# Variants of a minibinder against an SCP2 domain-containing protein

Target, an SCP2 domain-containing protein: MGIENTITKVSEMAGSTSPMGASIKFNFGDSQIVIDGTGDSNVVSTDDSETQCTIDMSLDDFESMLSGELNPMAAFMGGQIQVSGDMSVAMKLQTLF

Starting binder: SRPLTPAEKAELIRKLRHNFDATAKYLIEEVAKVDPETARELARKVAEGDYGAIVRFVEEIERAIGPRLSESGRMYAGQMKRIYRRIREAEAQ

Modelled complex:
Amino acid sequence: MGIENTITKVSEMAGSTSPMGASIKFNFGDSQIVIDGTGDSNVVSTDDSETQCTIDMSLDDFESMLSGELNPMAAFMGGQIQVSGDMSVAMKLQTLF
Amino acid sequence: SRPLTPAEKAELIRKLRHNFDATAKYLIEEVAKVDPETARELARKVAEGDYGAIVRFVEEIERAIGPRLSESGRMYAGQMKRIYRRIREAEAQ
């Protein structure tokens, strides 16, 4: 599936979730999804903006994480994701997905 | 599972080392909150890059000050040990 379906799913998830209190970028190489939860709501975008935390991963693995097939901690320990920036923000992945 | 090629193995180890180093930075900060001298020693060992020696020192930290570490600090220590085990497993293939 293309990234457009993934953006829709992320927007639904982010909209039903309390603001993160932080900003995070999922970097897929040639594209990205940003969740800016620093305000009153979680705002999803695809612009390459600066965030407190960057998660490098494949889009396929991200979709598996959204579906519940890939646990964020297992992905971290297995190298499917690489975390840069604020690790405390990355810990919020467990509650976001 | 099928064996990794040498290139795939190197890439996996690189990714795991990245996550190890990222976690170590945050463990150092948590240790500094309760024992600044130990945090400085951990930082020196991390800079030296001998992951086995780093993990052995993390185990010493857990024994000596583990109950005083925050929940996050204890989690970072556990993460570093698990990542190291994964690096060793990848190297053995």

Nothing was tested in the laboratory; all structures and effects on binding are a model's predictions.

## 1. S72N

The S72N variant, edited in binder helix 4, outperformed the starting design in silico. Neither serine nor asparagine made a steady contact with the target, so the contacts did not explain the gain. The variant became the parent sequence, the best design so far and the basis for further edits.

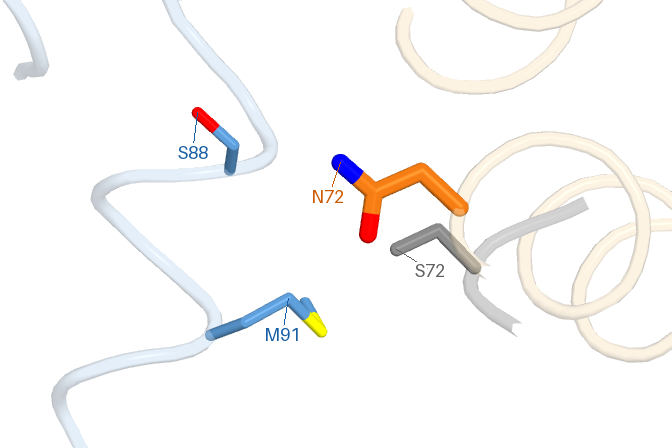
S72N near target S88 and M91, with the old side chain in gray, the new one in orange and target residues in blue. Only one of the repeated predictions is pictured each time, with dashes for its possible hydrogen bonds; the text goes by what most predictions agree on, which may be fewer bonds.

## 2. Q79F

With Q79F in helix 4, the binder outperformed the parent sequence in silico. Glutamine had rested against target M77 alone, whereas phenylalanine also reached M73, F76 and M91. An aromatic ring probably suited this methionine-rich, nonpolar patch better than a polar amide did. The edit was kept.

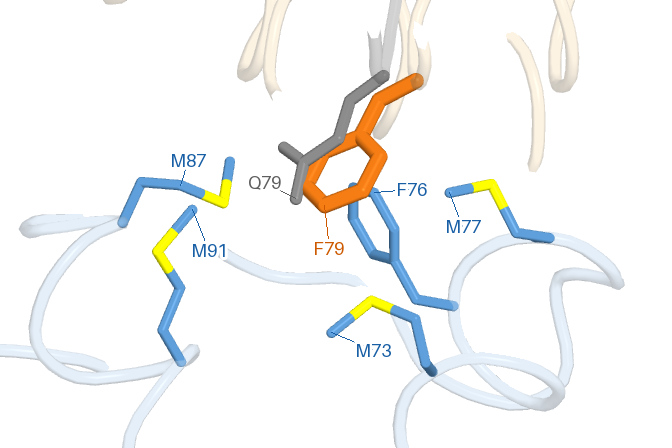
Q79F with target M73, F76, M77, M87 and M91.

## 3. L16F

The helix 1 edit L16F underperformed the parent sequence in silico. Leucine lay against target G78, and phenylalanine extended that contact to G79. Glycines offer mostly backbone, which may have accommodated a rigid ring poorly despite the wider contact. Leucine was retained.

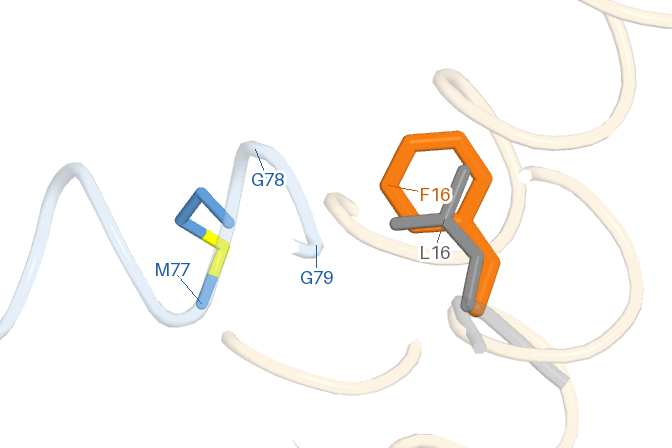
L16F beside target M77, G78 and G79.

## 4. H18Y and R86V

Pairing H18Y in helix 1 with R86V in helix 4 gave a variant that underperformed in silico. Tyrosine preserved histidine's packing against target Q82 but lost its hydrogen bonds to S84 and the V83 backbone. Binder N19 also lost its bond to target V83. Arginine had only grazed target M77 and G78, and valine grazed M77. The missing hydrogen bonds were a plausible cause, but the edits were not separated, and neither was kept.

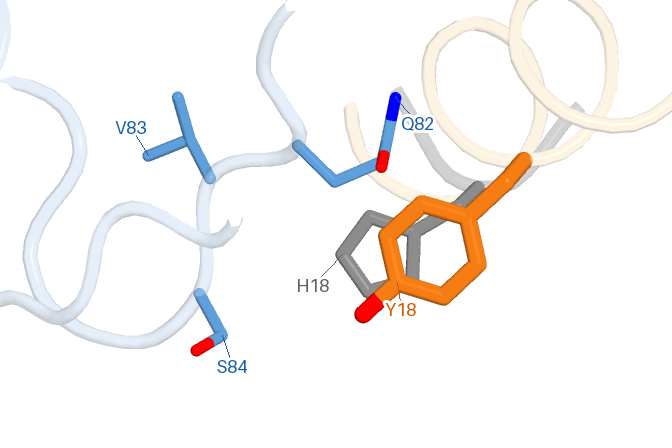
H18Y with target Q82, V83 and S84.

## 5. L12N

In silico, L12N in helix 1 underperformed the parent sequence and was discarded. Leucine had made marginal contact with target G78, while asparagine made no lasting contact. So small a change at the interface did not clearly account for the result.

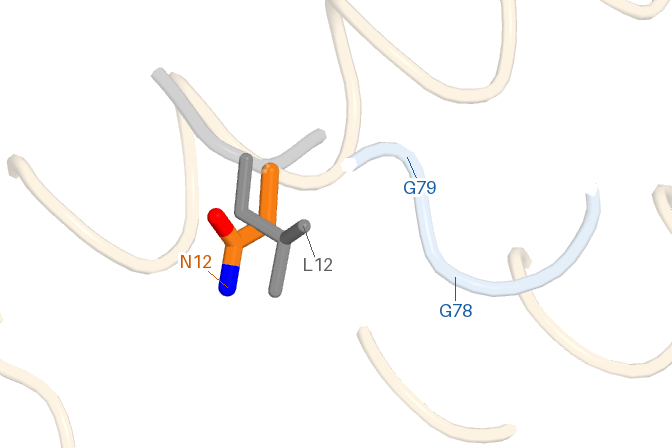
L12N near target G78 and G79.

## 6. N19Y

The N19Y variant, edited in helix 1, underperformed by a wide margin in silico. Asparagine had packed against target F76 and hydrogen-bonded to the backbone of F76, I81 and V83. With tyrosine, the binder could not be placed reliably on the target. The bulky ring probably could not fit where the compact amide had donated and accepted hydrogen bonds. Asparagine stayed.

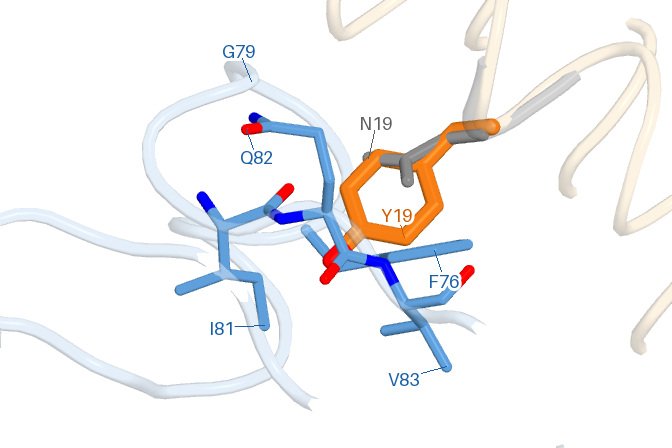
N19Y laid onto the parent sequence's pose, with target F76, G79, I81, Q82 and V83.

## 7. T23M

Introducing T23M into helix 1 made the binder greatly underperform the parent sequence in silico. Threonine had only brushed target F76 and M87, while methionine packed against both. Although its nonpolar chemistry matched theirs, the longer side chain may have crowded a space suited to a small residue. The edit was dropped.

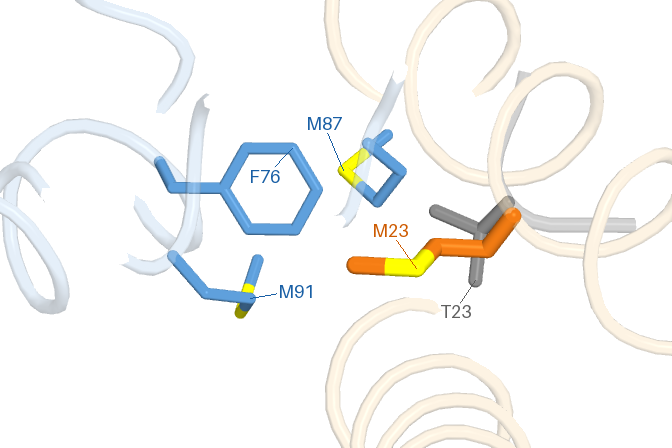
T23M with target F76 and M87, alongside M91.

## 8. Y26L

Y26L, in helix 1, underperformed in silico and was not carried forward. Tyrosine had lain across target G85, D86 and M87 and hydrogen-bonded to the G85 backbone; leucine kept only the M87 contact. Binder H18 and N19 lost their bonds to target S84 and V83, respectively, and binder Y76 came away from target M87. These wider losses suggested that leucine had shifted how the binder sat.

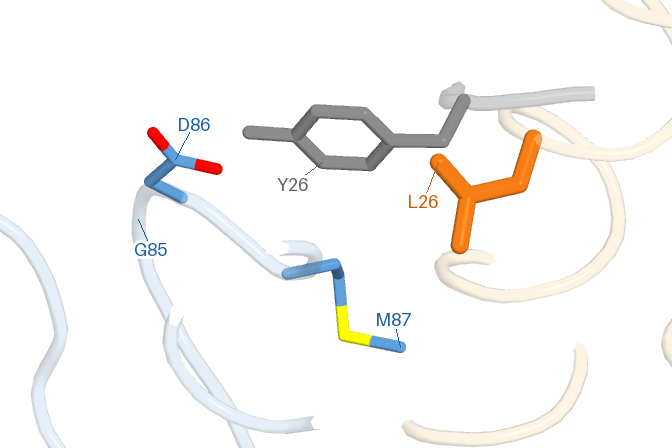
Y26L beside target G85, D86 and M87.

## 9. L12F and F79I

A variant combining L12F in helix 1 with F79I in helix 4 heavily underperformed in silico. F12 met target G78 more fully than leucine had. I79 still contacted target M73, F76 and M77 but no longer reached M91. Poorer coverage of that patch may have mattered, although a cost from F12 could not be excluded. Both edits were discarded.

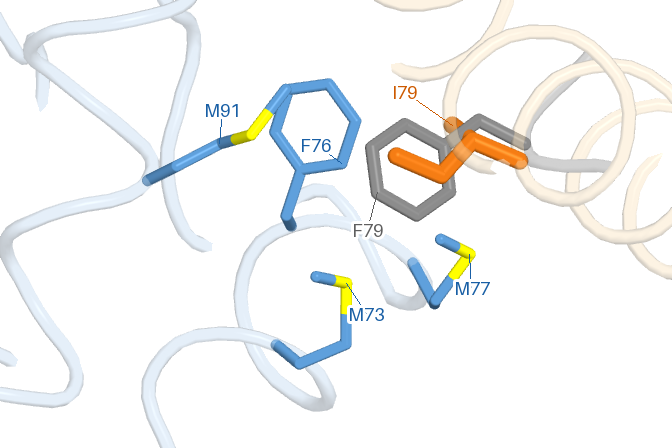
F79I with target M73, F76, M77 and M91.

## 10. R86T

With R86T in helix 4, the binder roughly matched the parent sequence in silico. Arginine had lightly touched target M77 and G78, and threonine lightly touched M77, so there was apparently little interaction to lose. Arginine remained.

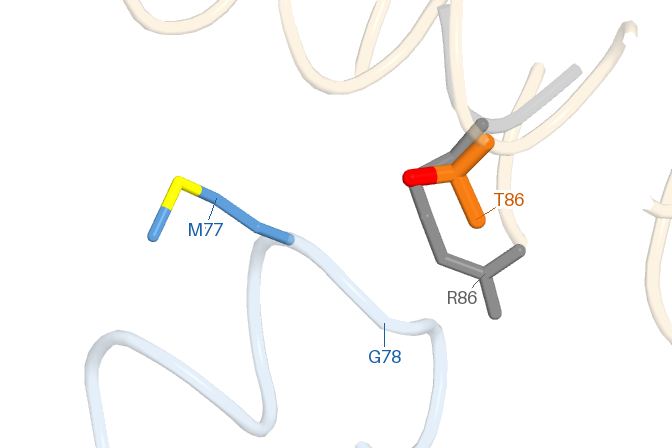
R86T near target M77 and G78.

## 11. T23A and R82E

Together, T23A in helix 1 and R82E in helix 4 outperformed the parent sequence in silico. Alanine skimmed target F76 and M87 as threonine had, and glutamate maintained packing against target M77 despite the charge reversal. Nearby, binder I83 gained packing against target M77, and binder R86 against M77 and G78. A smaller residue at position 23 may have allowed closer seating, but neither edit could be credited alone. Both were carried forward.

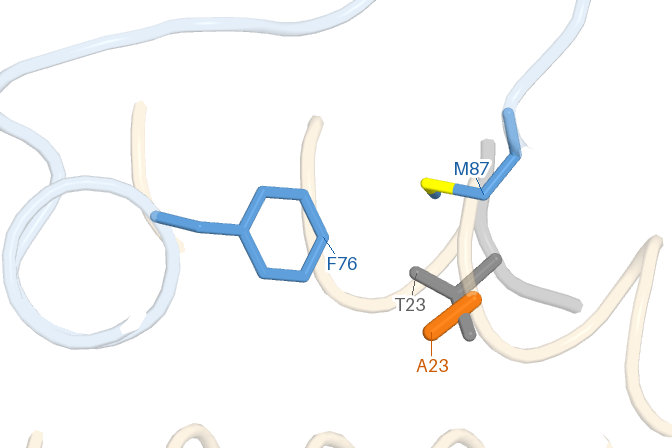
T23A with target F76 and M87.

## 12. Y26A

The helix 1 edit Y26A outperformed the parent sequence by a wide margin in silico and was adopted. Alanine stayed against target M87 but gave up tyrosine's D86 contact and G85 backbone bond. New packing appeared elsewhere: binder A23, N72 and F79 settled against target F76, M91 and M87, respectively. Leucine had also removed the hydrogen bond yet underperformed, albeit in an earlier parent sequence, so the benefit probably came from alanine's small size letting both helices approach the target.

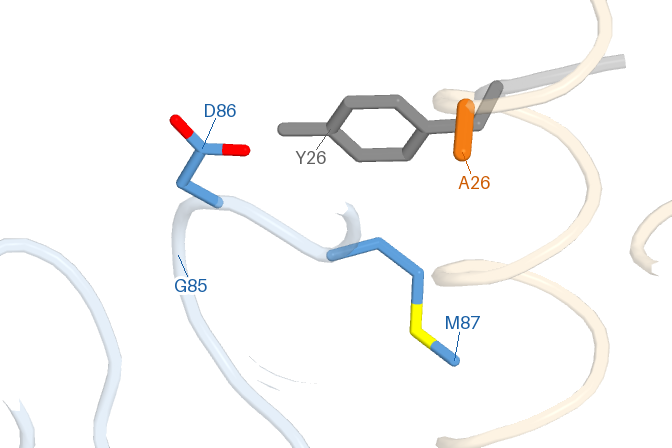
Y26A beside target G85, D86 and M87.

## 13. I83V

Shortening a helix 4 side chain with I83V left performance about level in silico. Valine contacted target F76 and M77, as isoleucine had. Binder M75 gained contact with target M73 and binder Y76 bonded to the target S88 backbone, while binder R86 lost its packing against target M77 and G78. These shifts may have offset one another, and isoleucine was retained.

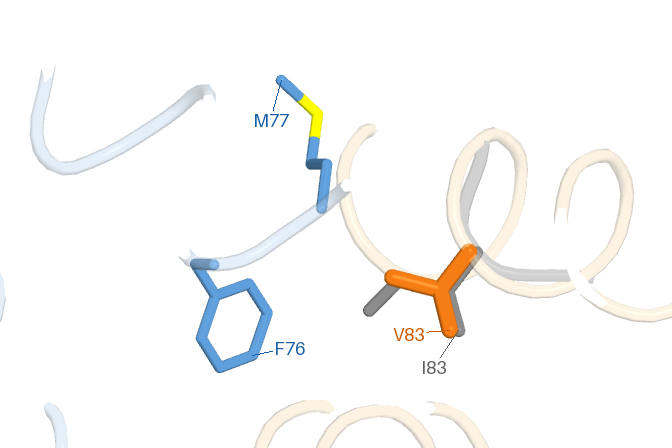
I83V with target F76 and M77.

## 14. L16D and N72E

The variant carrying L16D in helix 1 and N72E in helix 4 greatly underperformed in silico. Aspartate lost leucine's packing against target G78 and only grazed G79. Glutamate skimmed target S88 and M91, where asparagine had packed against M91. Binder R86 gained bonds to the target backbone, but both it and binder I83 lost packing against target M77. Placing charge against uncharged surface may have been costly, though this variant alone could not show at which site. Neither edit was kept.

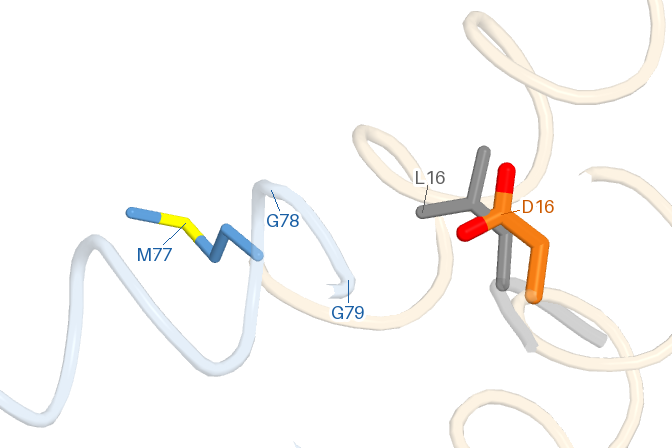
L16D near target M77, G78 and G79.

## 15. L16I

L16I, in helix 1, performed on a par with the parent sequence in silico. Isoleucine covered target G78 as leucine had, although binder R86 lost its packing there. An aliphatic side chain of this size appeared sufficient regardless of branching. The parent sequence was unchanged.

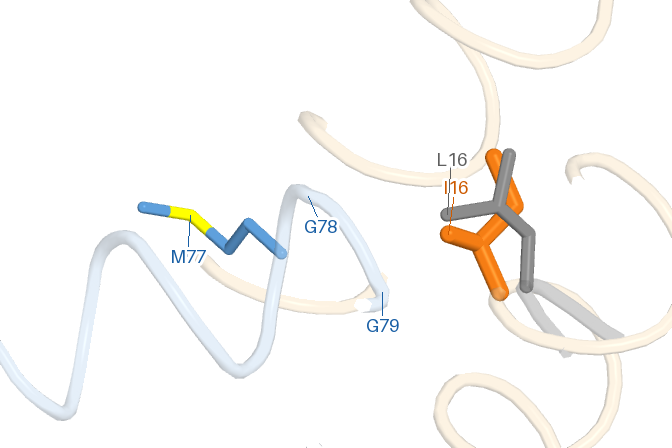
L16I beside target M77, G78 and G79.

## 16. L12H

The helix 1 variant L12H neither outperformed nor underperformed appreciably in silico, and it was not adopted. Histidine, like leucine, scarcely reached target G78. Its tolerance suggested that this peripheral position did not require a nonpolar residue, leaving the cost of L12N unexplained.

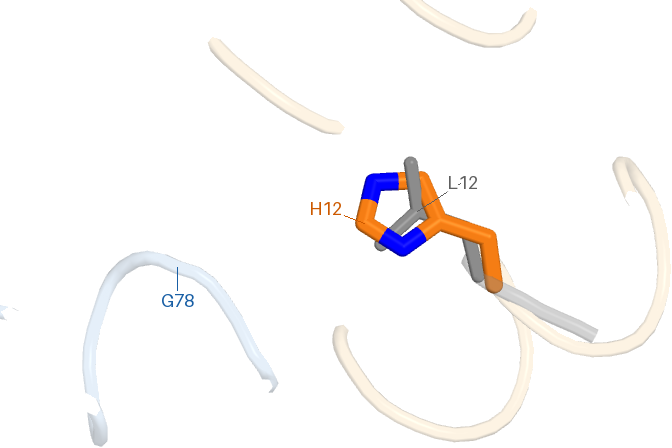
L12H near target G78.

## 17. N72E

On its own, N72E in helix 4 came out about even with the parent sequence in silico. Glutamate lay against target M91, as asparagine had. This pointed to L16D as the likely source of the large loss in variant 14, alone or in combination with N72E. Asparagine was retained.

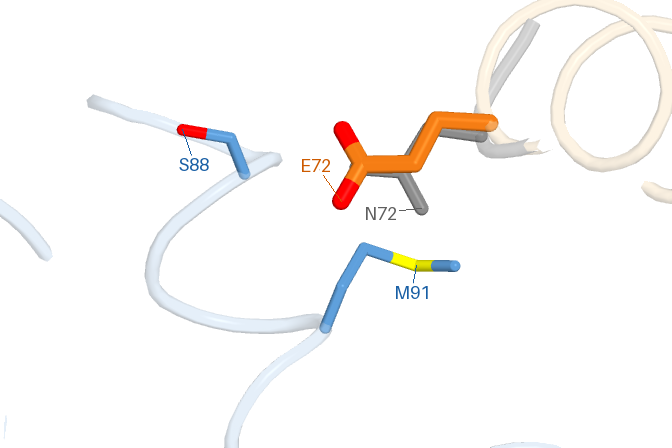
N72E with target S88 and M91.

## 18. L12Y and A26V

Combined in helix 1, L12Y and A26V underperformed the parent sequence in silico. Y12 remained at the fringe of target G78, and V26 still met target M87. However, binder N72 and Y76 lost their packing against target M91, as did binder F79 against M87. This partly reversed the changes seen with Y26A, suggesting that valine held the helices away, though L12Y may also have contributed. Both edits were dropped.

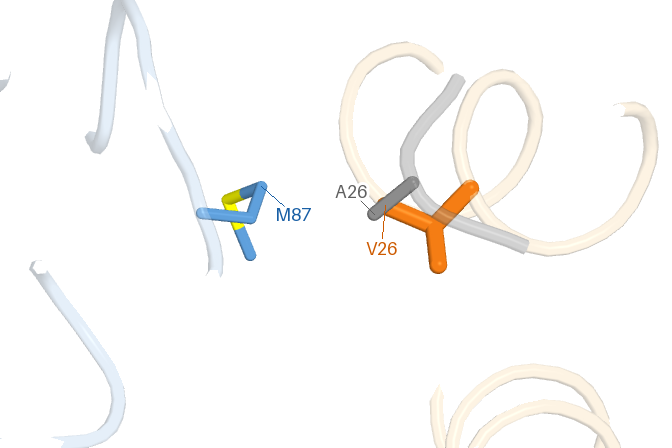
A26V beside target M87.

## The best design and what the predictions favored

The best design came from variant 12 and carried S72N, Q79F, T23A, R82E and Y26A. It far outperformed the starting design in silico, and its interface was predicted with confidence.

Final binder: SRPLTPAEKAELIRKLRHNFDAAAKALIEEVAKVDPETARELARKVAEGDYGAIVRFVEEIERAIGPRLSENGRMYAGFMKEIYRRIREAEAQ

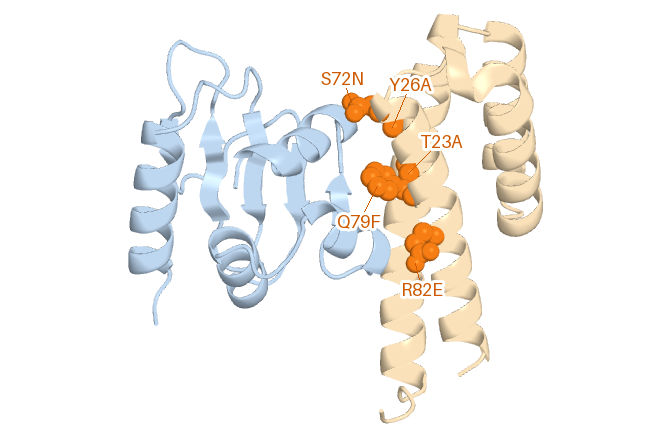
The final complex, with the target in pale blue, the binder in pale orange and side chains that differ from the start as orange spheres.

Along the target strand from Q82 to S84, the predictions favored compact hydrogen-bonding residues on binder helix 1. Binder N19 bonded to the backbone of target F76, I81 and V83, binder H18 bonded to target V83 and S84, and binder K15 rested against target Q82. Over target G78, they favored leucine or isoleucine at binder position 16.

For the nonpolar patch of target M73, F76, M77, M87 and M91, they favored phenylalanine at binder position 79, flanked by binder M75, Y76 and either isoleucine or valine at 83. Small residues at binder positions 23 and 26 appeared to let this packing form, with the clearest evidence for alanine at 26. Binder positions 72 and 86 tolerated some polar alternatives.

The predictions argued against tyrosine at binder position 19, methionine at 23, leucine or tyrosine at 26, asparagine at 12, and phenylalanine or probably aspartate at 16. Extra contact from a larger side chain did not reliably improve predicted binding, and leaving room for neighboring residues sometimes appeared to matter more.